Mutating a nanobody against a Desulfococcus RNA 2',3'-cyclic phosphodiesterase

The target is RNA 2',3'-cyclic phosphodiesterase from Desulfococcus: MDRIRAFIAFKIPESVLCHIRSIQETLAAGGISMRWTPVENVHLTLKFLGDIRPTAVESIFEAMTGSVQAAFPLRFSAKGLGVFPGIHRPRVLWIGLKGDTALLIDLQRRLDVALEALGFAPELRSFKAHLTIGRARGPLNPQKLALLLASAGSAESPQFSVDKLILFQSELYPRGPIYTELKTAVLAG

The starting nanobody, numbered sequentially along its chain, is: QVQLQESGGGLVQAGGSLRLSCTVSGRTYGRYAMGWFRQAAGKGREFVAAMKWDSGSTYHTDSVKGRFTISKDSAKNTMYLQMNSLKPEDTAVYYCAHGFDDDGNFTEDDYDNWGQGTQVTVSS

Backbone model:
Amino acid sequence: MDRIRAFIAFKIPESVLCHIRSIQETLAAGGISMRWTPVENVHLTLKFLGDIRPTAVESIFEAMTGSVQAAFPLRFSAKGLGVFPGIHRPRVLWIGLKGDTALLIDLQRRLDVALEALGFAPELRSFKAHLTIGRARGPLNPQKLALLLASAGSAESPQFSVDKLILFQSELYPRGPIYTELKTAVLAG
Amino acid sequence: QVQLQESGGGLVQAGGSLRLSCTVSGRTYGRYAMGWFRQAAGKGREFVAAMKWDSGSTYHTDSVKGRFTISKDSAKNTMYLQMNSLKPEDTAVYYCAHGFDDDGNFTEDDYDNWGQGTQVTVSS
Repeated sequence: MDRIRAFIAFKIPESVLCHIRSIQETLAAGGISMRWTPVENVHLTLKFLGDIRPTAVESIFEAMTGSVQAAFPLRFSAKGLGVFPGIHRPRVLWIGLKGDTALLIDLQRRLDVALEALGFAPELRSFKAHLTIGRARGPLNPQKLALLLASAGSAESPQFSVDKLILFQSELYPRGPIYTELKTAVLAG
Repeated sequence: QVQLQESGGGLVQAGGSLRLSCTVSGRTYGRYAMGWFRQAAGKGREFVAAMKWDSGSTYHTDSVKGRFTISKDSAKNTMYLQMNSLKPEDTAVYYCAHGFDDDGNFTEDDYDNWGQGTQVTVSS
């Protein structure tokens, strides 16, 4: 049986996706040329698993359930634009999160440890809570980019909650990825 | 700056095998992906395979699954593409590429450092 490509993430509510679309439109109008993330594909990723066997789905789900045990829903707003790895070599455009970020980081750490026991390599870098909204097509002027990010990034999204940690399958097609929800672990408290 | 050096290309009969190598030097991203792309005469550059350097996770385009395998030797800072069961339609210039690891390294735009390319020619 062929392997499936999977990742673990929270979905983002429609009100926040509308906010993100407005930001993408503003940046595009300001002359920033990027591969914009379709807003329906914006998600808060905790772990990229790569190719997995379908038979691993149940053990991954058990790790997810254990990691969210006794966790309450997390509350955030989205604000602040940045790029990875940095303004002089921008590759990924993201919007930051405010709110329960310390709790999110702790959850990601617990999940990473639980998945390491299943053979998934741990993340070597610090987890940074962010939502990817675009990717660079080529070099960008750092001064222009910094000004546009500061201006467009001042707006804050409506407050939102996330309470469903999802194991997604990702299938890559010429027109972009299609995501399928395989399992859901609920943050009930 | 990142420098990429490909090798291993050449002429091979259909059904044969080649192994391409790509050695990475210079200032890489702290977290990076390496990829192989190819360009046949008169066509655009197309994705072949990618690897996330730290985790070792790999992805191959459907047309080469089961025939091509991407791998690395971390001690030598070298990525490989093992190409088996070669077909005439695999004839192309093969490029290695380096980019920031953002979990979506499937298109040309995801990479900002490129090798000069190495020719692979598969005769019938």

Every structure and binding effect here is computed, not measured.

With glycine in place of both Asp103 and Thr107, the nanobody is predicted to bind far more loosely than the starting design, our first template. In the template, these CDR3 residues rest against target Phe48 and graze target Arg35, respectively. The mutant has no reliable pose, perhaps because glycines both remove contacts and make the loop floppier.

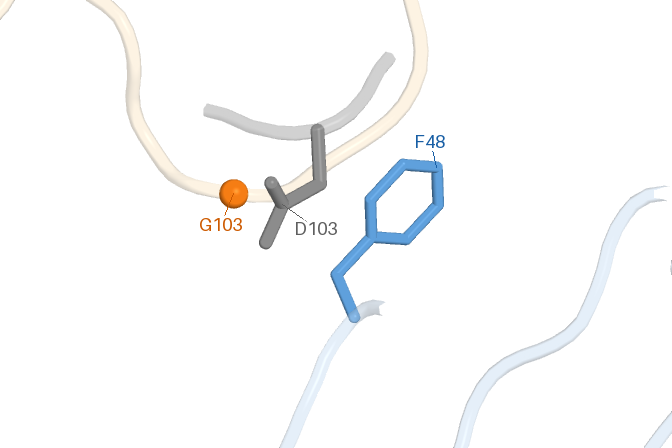
Glycine in place of Asp103, laid onto the template's pose near target Phe48, with the old side chain gray, the new residue orange and the target blue. Dashes in these pictures mark polar contacts in a single prediction; the description keeps to bonds found in a majority of the models.

The mutant with phenylalanine in place of Asp54, aspartate in place of His98 and tryptophan in place of Asp112 earns a computed verdict of detrimental. Its placement is uncertain. Binder residues 54 and 98 had little or no target contact, but Asp112 formed a salt bridge with target Arg89 and lay against Arg91. Losing that charge pair is a plausible cause.

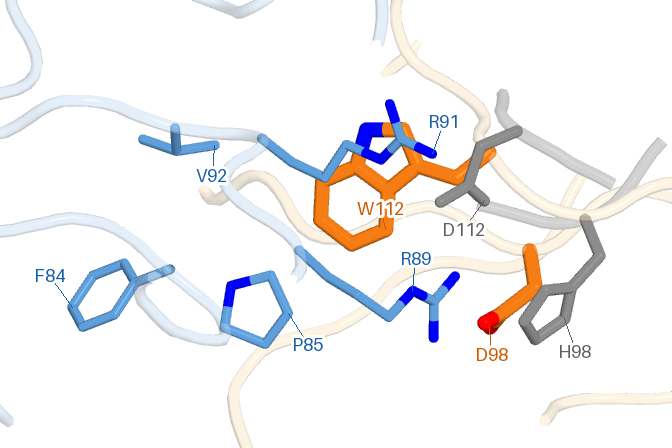
Tryptophan in place of Asp112 and aspartate in place of His98, with target Phe84, Arg89 and Arg91.

The binder is changed by isoleucine in place of Tyr59 and serine in place of Asp109. What follows is severe predicted impairment, with no dependable pose. Tyr59, in CDR2, lay against target Arg5, while Asp109, in CDR3, paired with target Arg35 and Arg137. A neutral serine cannot replace those salt bridges, though either mutation could contribute.

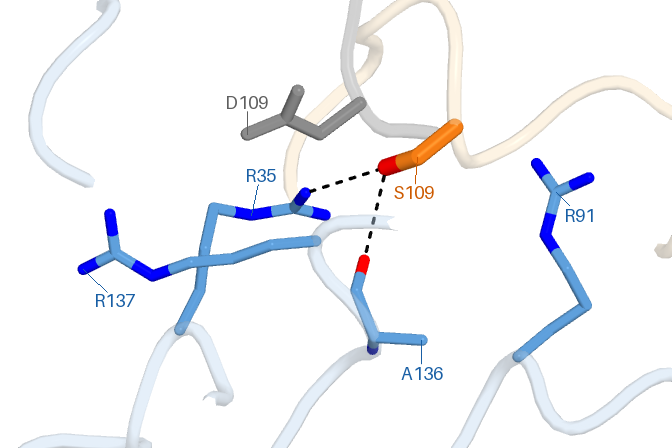
Serine in place of Asp109, with target Arg35, Arg91 and Arg137.

Predicted affinity with proline in place of Asn105 and glutamine in place of Asp109 stands far below the template's. The model cannot settle on a pose. Asn105 had no steady contact, but proline may constrain CDR3, and glutamine again removes the charge facing target Arg35 and Arg137.

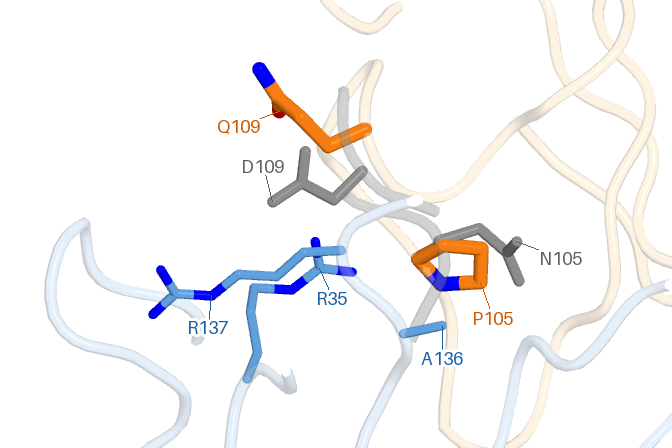
Glutamine in place of Asp109 and proline in place of Asn105, with target Arg35 and Arg137.

Given asparagine in place of Tyr59, serine in place of Thr107 and glutamine in place of Asp112, the binder is expected to hold the target much more loosely. No trustworthy pose emerges. The mutations remove the ring against target Arg5, trim a residue brushing Arg35 and neutralize the partner of Arg89, and their effects cannot be separated.

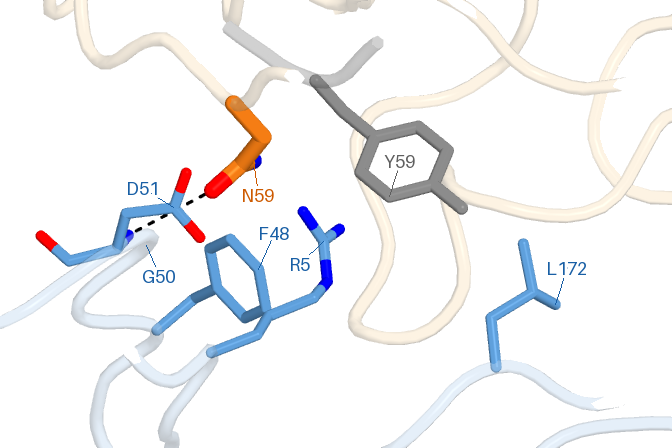
Asparagine in place of Tyr59, with target Arg5, Phe48 and Leu172.

For serine in place of Arg27, lysine in place of Arg31 and tyrosine in place of Phe100, the computed verdict is roughly inconsequential, and the template stays. In CDR1, Ser27 just reaches target Arg89, while Lys31 gains a salt bridge with Glu123 but sits near the like charge of Arg125. In CDR3, Tyr100 keeps the phenylalanine's contacts with target Phe84, Pro85, Arg91 and Val92, suggesting that this largely nonpolar patch accepts either ring.

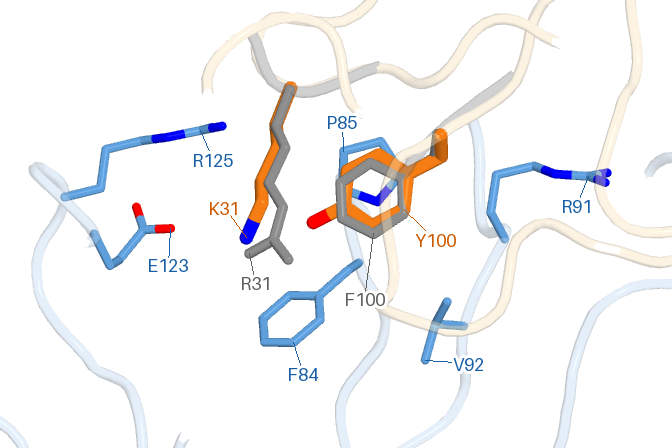
Tyrosine in place of Phe100 and lysine in place of Arg31, with target Phe84, Pro85, Val92, Glu123 and Arg125.

The binder now receives asparagine in place of Asp102 and leucine in place of Phe106. Impairment is predicted, and the pose is unresolved. Asp102 lay against target Val92 and formed a salt bridge with Arg135; asparagine keeps its shape but lacks its charge. Leucine also offers less surface than the ring that met target Arg5 and Leu172.

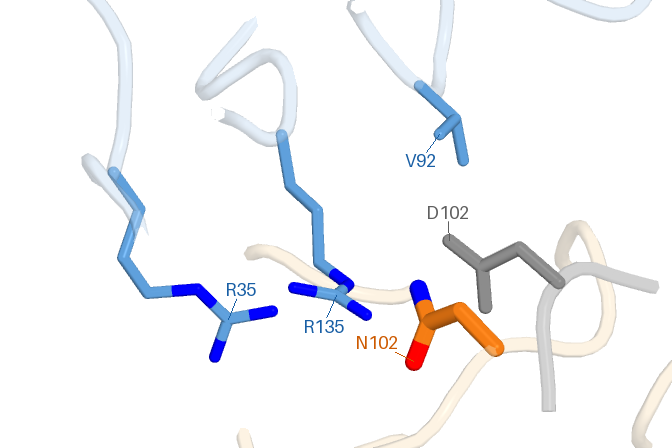
Asparagine in place of Asp102, with target Arg35, Val92 and Arg135.

With phenylalanine in place of Tyr29, serine in place of Phe100 and glutamate in place of Asp102, modelled affinity falls far below the template's. There is no convincing pose to inspect. Gone are the CDR1 hydroxyl, which may have supplied a hydrogen bond to target Arg89, and the ring on the Phe84 patch. Glutamate keeps the charge that met target Arg135 but extends it farther.

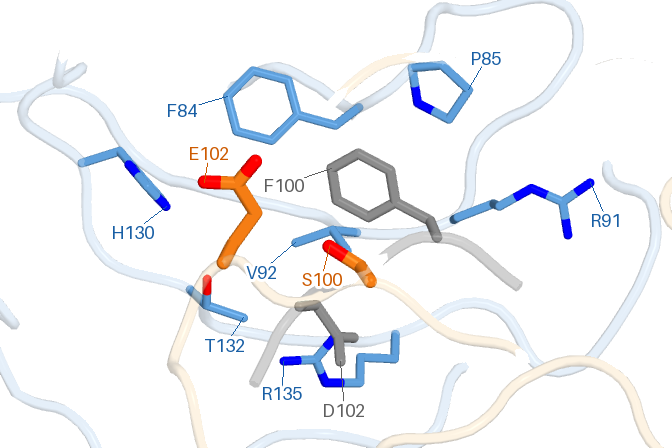
Glutamate in place of Asp102 and serine in place of Phe100, with target Phe84, Val92 and Arg135.

A mutant with glycine in place of Ser55, asparagine in place of Asp109 and glutamate in place of Asp112 is predicted to bind much more loosely. Its position on the target is doubtful. Ser55 only skimmed target Ala121, and residue 112 stays acidic. Suspicion falls on residue 109, since all three mutants that neutralize it fare very poorly, although none changes it alone.

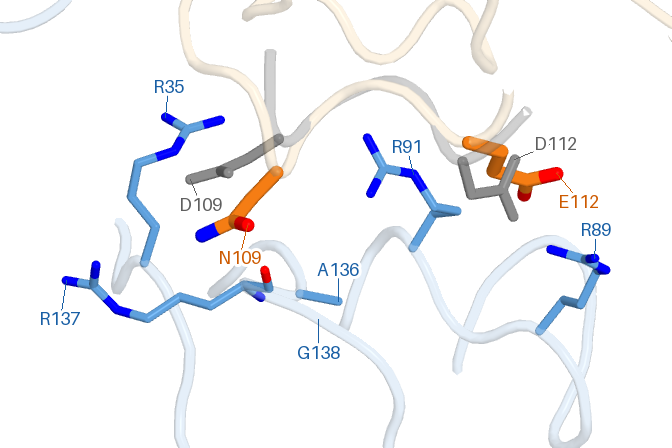
Asparagine in place of Asp109 and glutamate in place of Asp112, with target Arg35, Arg89, Arg91 and Arg137.

For serine in place of Gly30, glutamine in place of Tyr59 and leucine in place of Phe106, the computed verdict is beneficial, and this mutant becomes the template. Ser30, in CDR1, makes a backbone-mediated hydrogen bond with target Arg125. Gln59 keeps the contact with target Arg5, adds a hydrogen bond to it and reaches Phe48, plausibly helped by its long, polar side chain. Leu106 makes only faint contact with target Arg5 and Leu172.

CDR3 also resettles. Asp102 gains hydrogen bonds to target His130 and Thr132, Asp103 moves from Phe48 to Thr45, and Asp109 loses its salt bridge with Arg35 and a backbone hydrogen bond to Arg91. No single mutation can claim the gain, but leucine's acceptance here hints that Asn102 was the trouble in their earlier pairing.

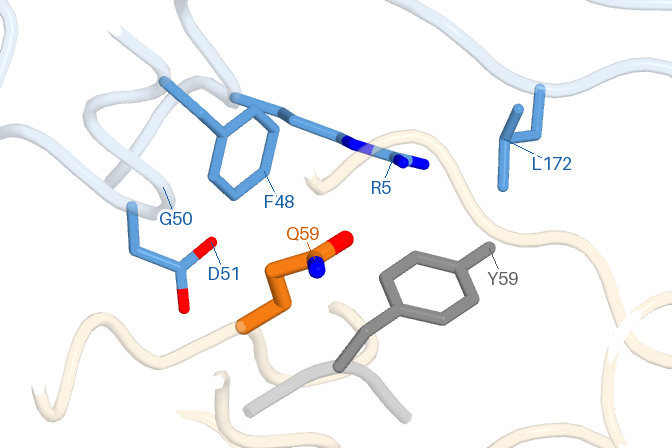
Glutamine in place of Tyr59, with target Arg5, Phe48, Asp51 and Leu172.

This template is changed by lysine in place of Gln59, tyrosine in place of Phe100 and glycine in place of Asp103. Heavy impairment is predicted, without a credible pose. Tyr100 was tolerated before, so the others are likelier causes: lysine puts a positive charge where glutamine bonded to target Arg5, and glycine removes the salt bridge Asp103 makes with target Arg135 in this template.

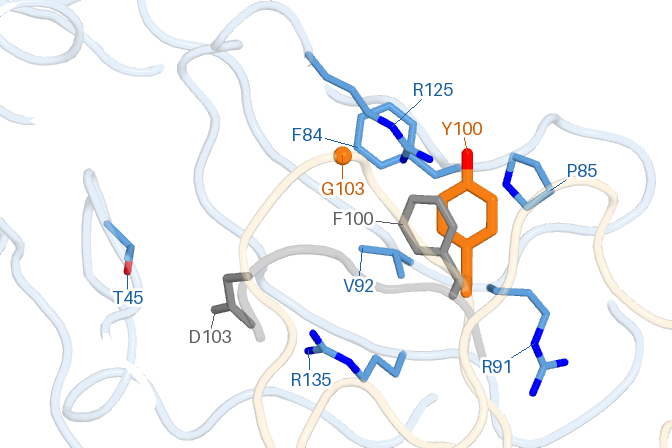
Tyrosine in place of Phe100 and glycine in place of Asp103, with target Thr45, Phe84 and Arg135.

Expected affinity with lysine in place of Asn105 and tyrosine in place of Asn113 stands far below the template's. In this template Asn105 hydrogen-bonds to target Arg5 and rests on Phe48; lysine loses both contacts and probably repels the arginine. Tyr113 gains packing and a hydrogen bond with target Arg89, but the binder's Asp112 loses its salt bridge to that same residue.

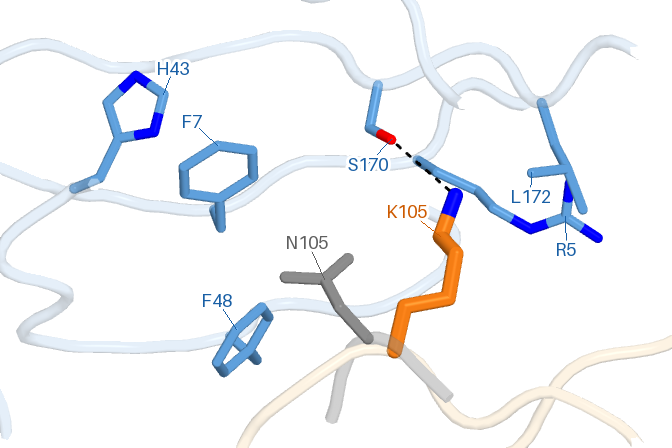
Lysine in place of Asn105, with target Arg5, Phe48 and Leu172.

With leucine in place of Asp102 and serine in place of Gly104, the binder is predicted to bind more loosely. Leucine lies against target Arg91 and Val92 but gives up the bonds to His130, Thr132 and Arg135. Ser104 loses glycine's backbone hydrogen bond to target Arg5. Packing gained elsewhere, on target Phe48 and Leu172, apparently does not repay these polar losses.

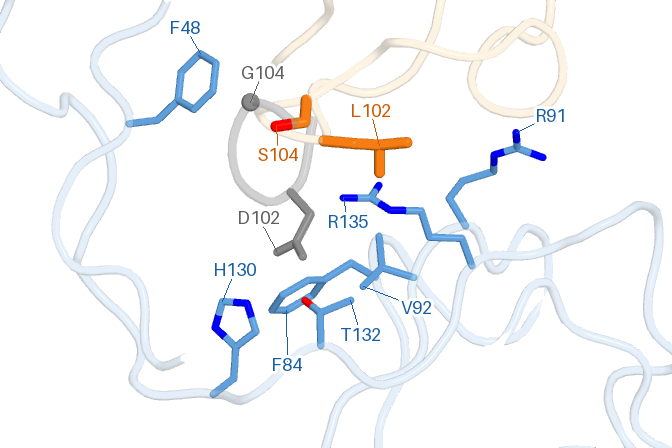
Leucine in place of Asp102 and serine in place of Gly104, with target Val92, His130, Thr132 and Arg135.

For glycine in place of Phe100 and phenylalanine in place of Leu106, the computed verdict is strongly detrimental, and no pose is well supported. Phenylalanine merely restores the starting residue near target Arg5 and Leu172. The likelier cause is stripping the ring from target Phe84, Pro85, Arg91 and Val92, which also fits the result with Ser100.

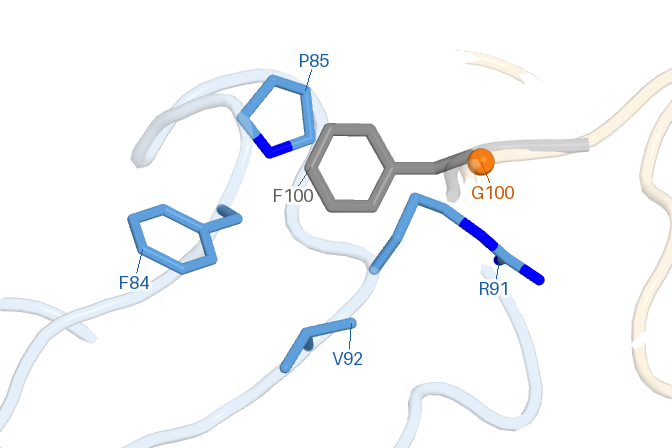
Glycine in place of Phe100, laid onto the template's pose, with target Phe84, Pro85, Arg91 and Val92.

The binder is changed in CDR2 by arginine in place of Lys52 and valine in place of Ser55. Enhancement is predicted, and this mutant becomes the template. Lysine lay against target Phe48, whereas arginine forms a salt bridge with Glu123, despite the nearby positive Arg125. Serine grazed target Ala121, and valine brushes Pro122, Glu123 and Arg125 too.

Elsewhere, binder Arg27 and Asp101 gain backbone-mediated hydrogen bonds with target Arg89 and Arg125, respectively, while Ser30 loses its bond and Gln59 no longer packs against target Arg5. The new salt bridge is an attractive explanation, but it is not tested alone.

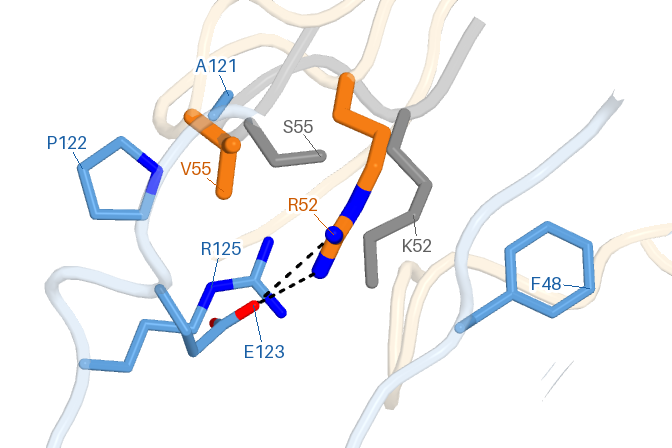
Arginine in place of Lys52 and valine in place of Ser55, with target Phe48, Ala121, Glu123 and Arg125.

Modelled affinity with tyrosine in place of both Arg52 and Gln59 stands below the template's. Tyr52 trades the salt bridge with target Glu123 for contact with Phe48, and binder Asp101 loses its salt bridge with Arg125. Tyr59 meets target Arg5, Asp51 and Leu172, where glutamine met Gly50 and Asp51. Binder Arg31 picks up Glu123, but the exchange seems not to compensate.

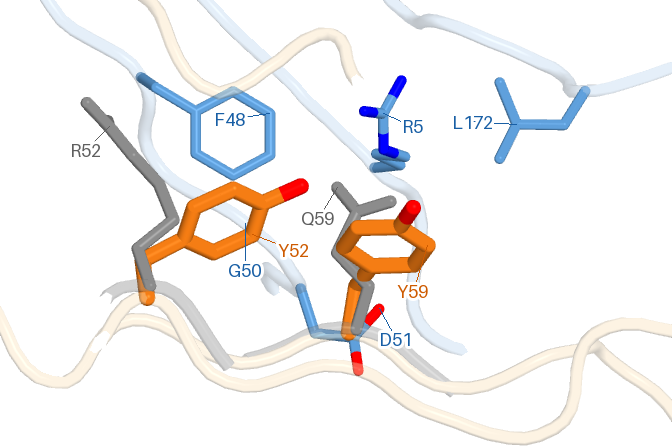
Tyrosine in place of Gln59 and Arg52, with the template laid onto the mutant's pose beside target Arg5, Phe48 and Asp51.

With glutamate in place of both Asp101 and Asp112, the binder is expected to bind more loosely. Glu101 keeps the salt bridge with target Arg125 but loses the backbone hydrogen bond. Glu112 retains target Arg91 and adds a salt bridge with Arg89, while binder Arg27 loses its bond to Arg89 and Thr107 leaves Leu172. With gains and losses so mixed, the contacts do not clearly explain the decline.

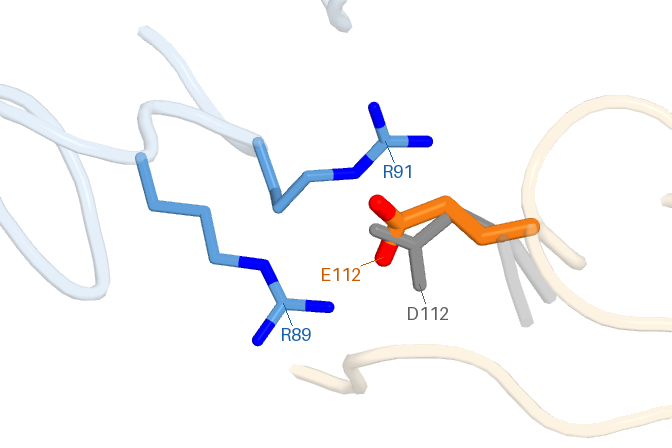
Glutamate in place of Asp112, with target Arg89 and Arg91.

The best design overall carries Ser30, Arg52, Val55, Gln59 and Leu106, and is predicted to bind far better than the start, with a confidently modelled interface: QVQLQESGGGLVQAGGSLRLSCTVSGRTYSRYAMGWFRQAAGKGREFVAAMRWDVGSTQHTDSVKGRFTISKDSAKNTMYLQMNSLKPEDTAVYYCAHGFDDDGNLTEDDYDNWGQGTQVTVSS

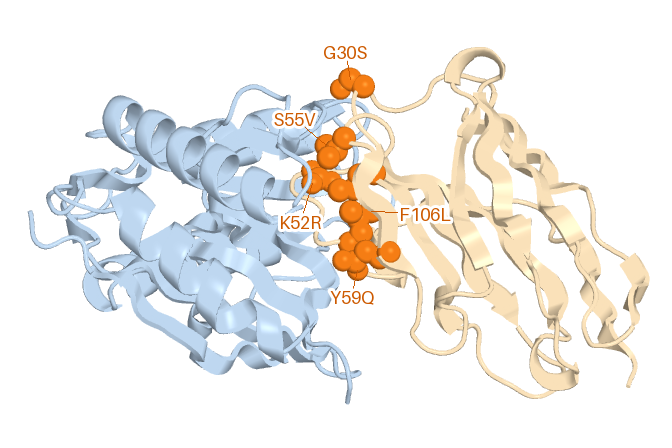
The whole final complex, with the target pale blue, the binder pale orange and side chains that differ from the start as orange spheres.

On this arginine-rich target, the predictions favor an acidic CDR3 around an aromatic anchor. Binder position 100 wants phenylalanine, or possibly tyrosine, against target Phe84, Pro85, Arg91 and Val92, with binder Tyr29 covering Pro85, Arg89 and Arg91. Aspartates suit positions 101, 102, 109, 110 and 112, which in the final model meet target Arg125, His130, Arg35, Arg135 and Arg91, and Asp103 seems worth keeping too.

The predictions also favor arginine at binder position 52 for target Glu123, together with Val55, as well as glutamine at 59 beside target Gly50 and Asp51, and neutral, polar Asn105 against target Arg5 and Phe48. They discourage shrinking residue 100, neutralizing or lengthening the CDR3 aspartates, and putting lysine near target Arg5. Every mutant combines several mutations, so each preference remains an inference.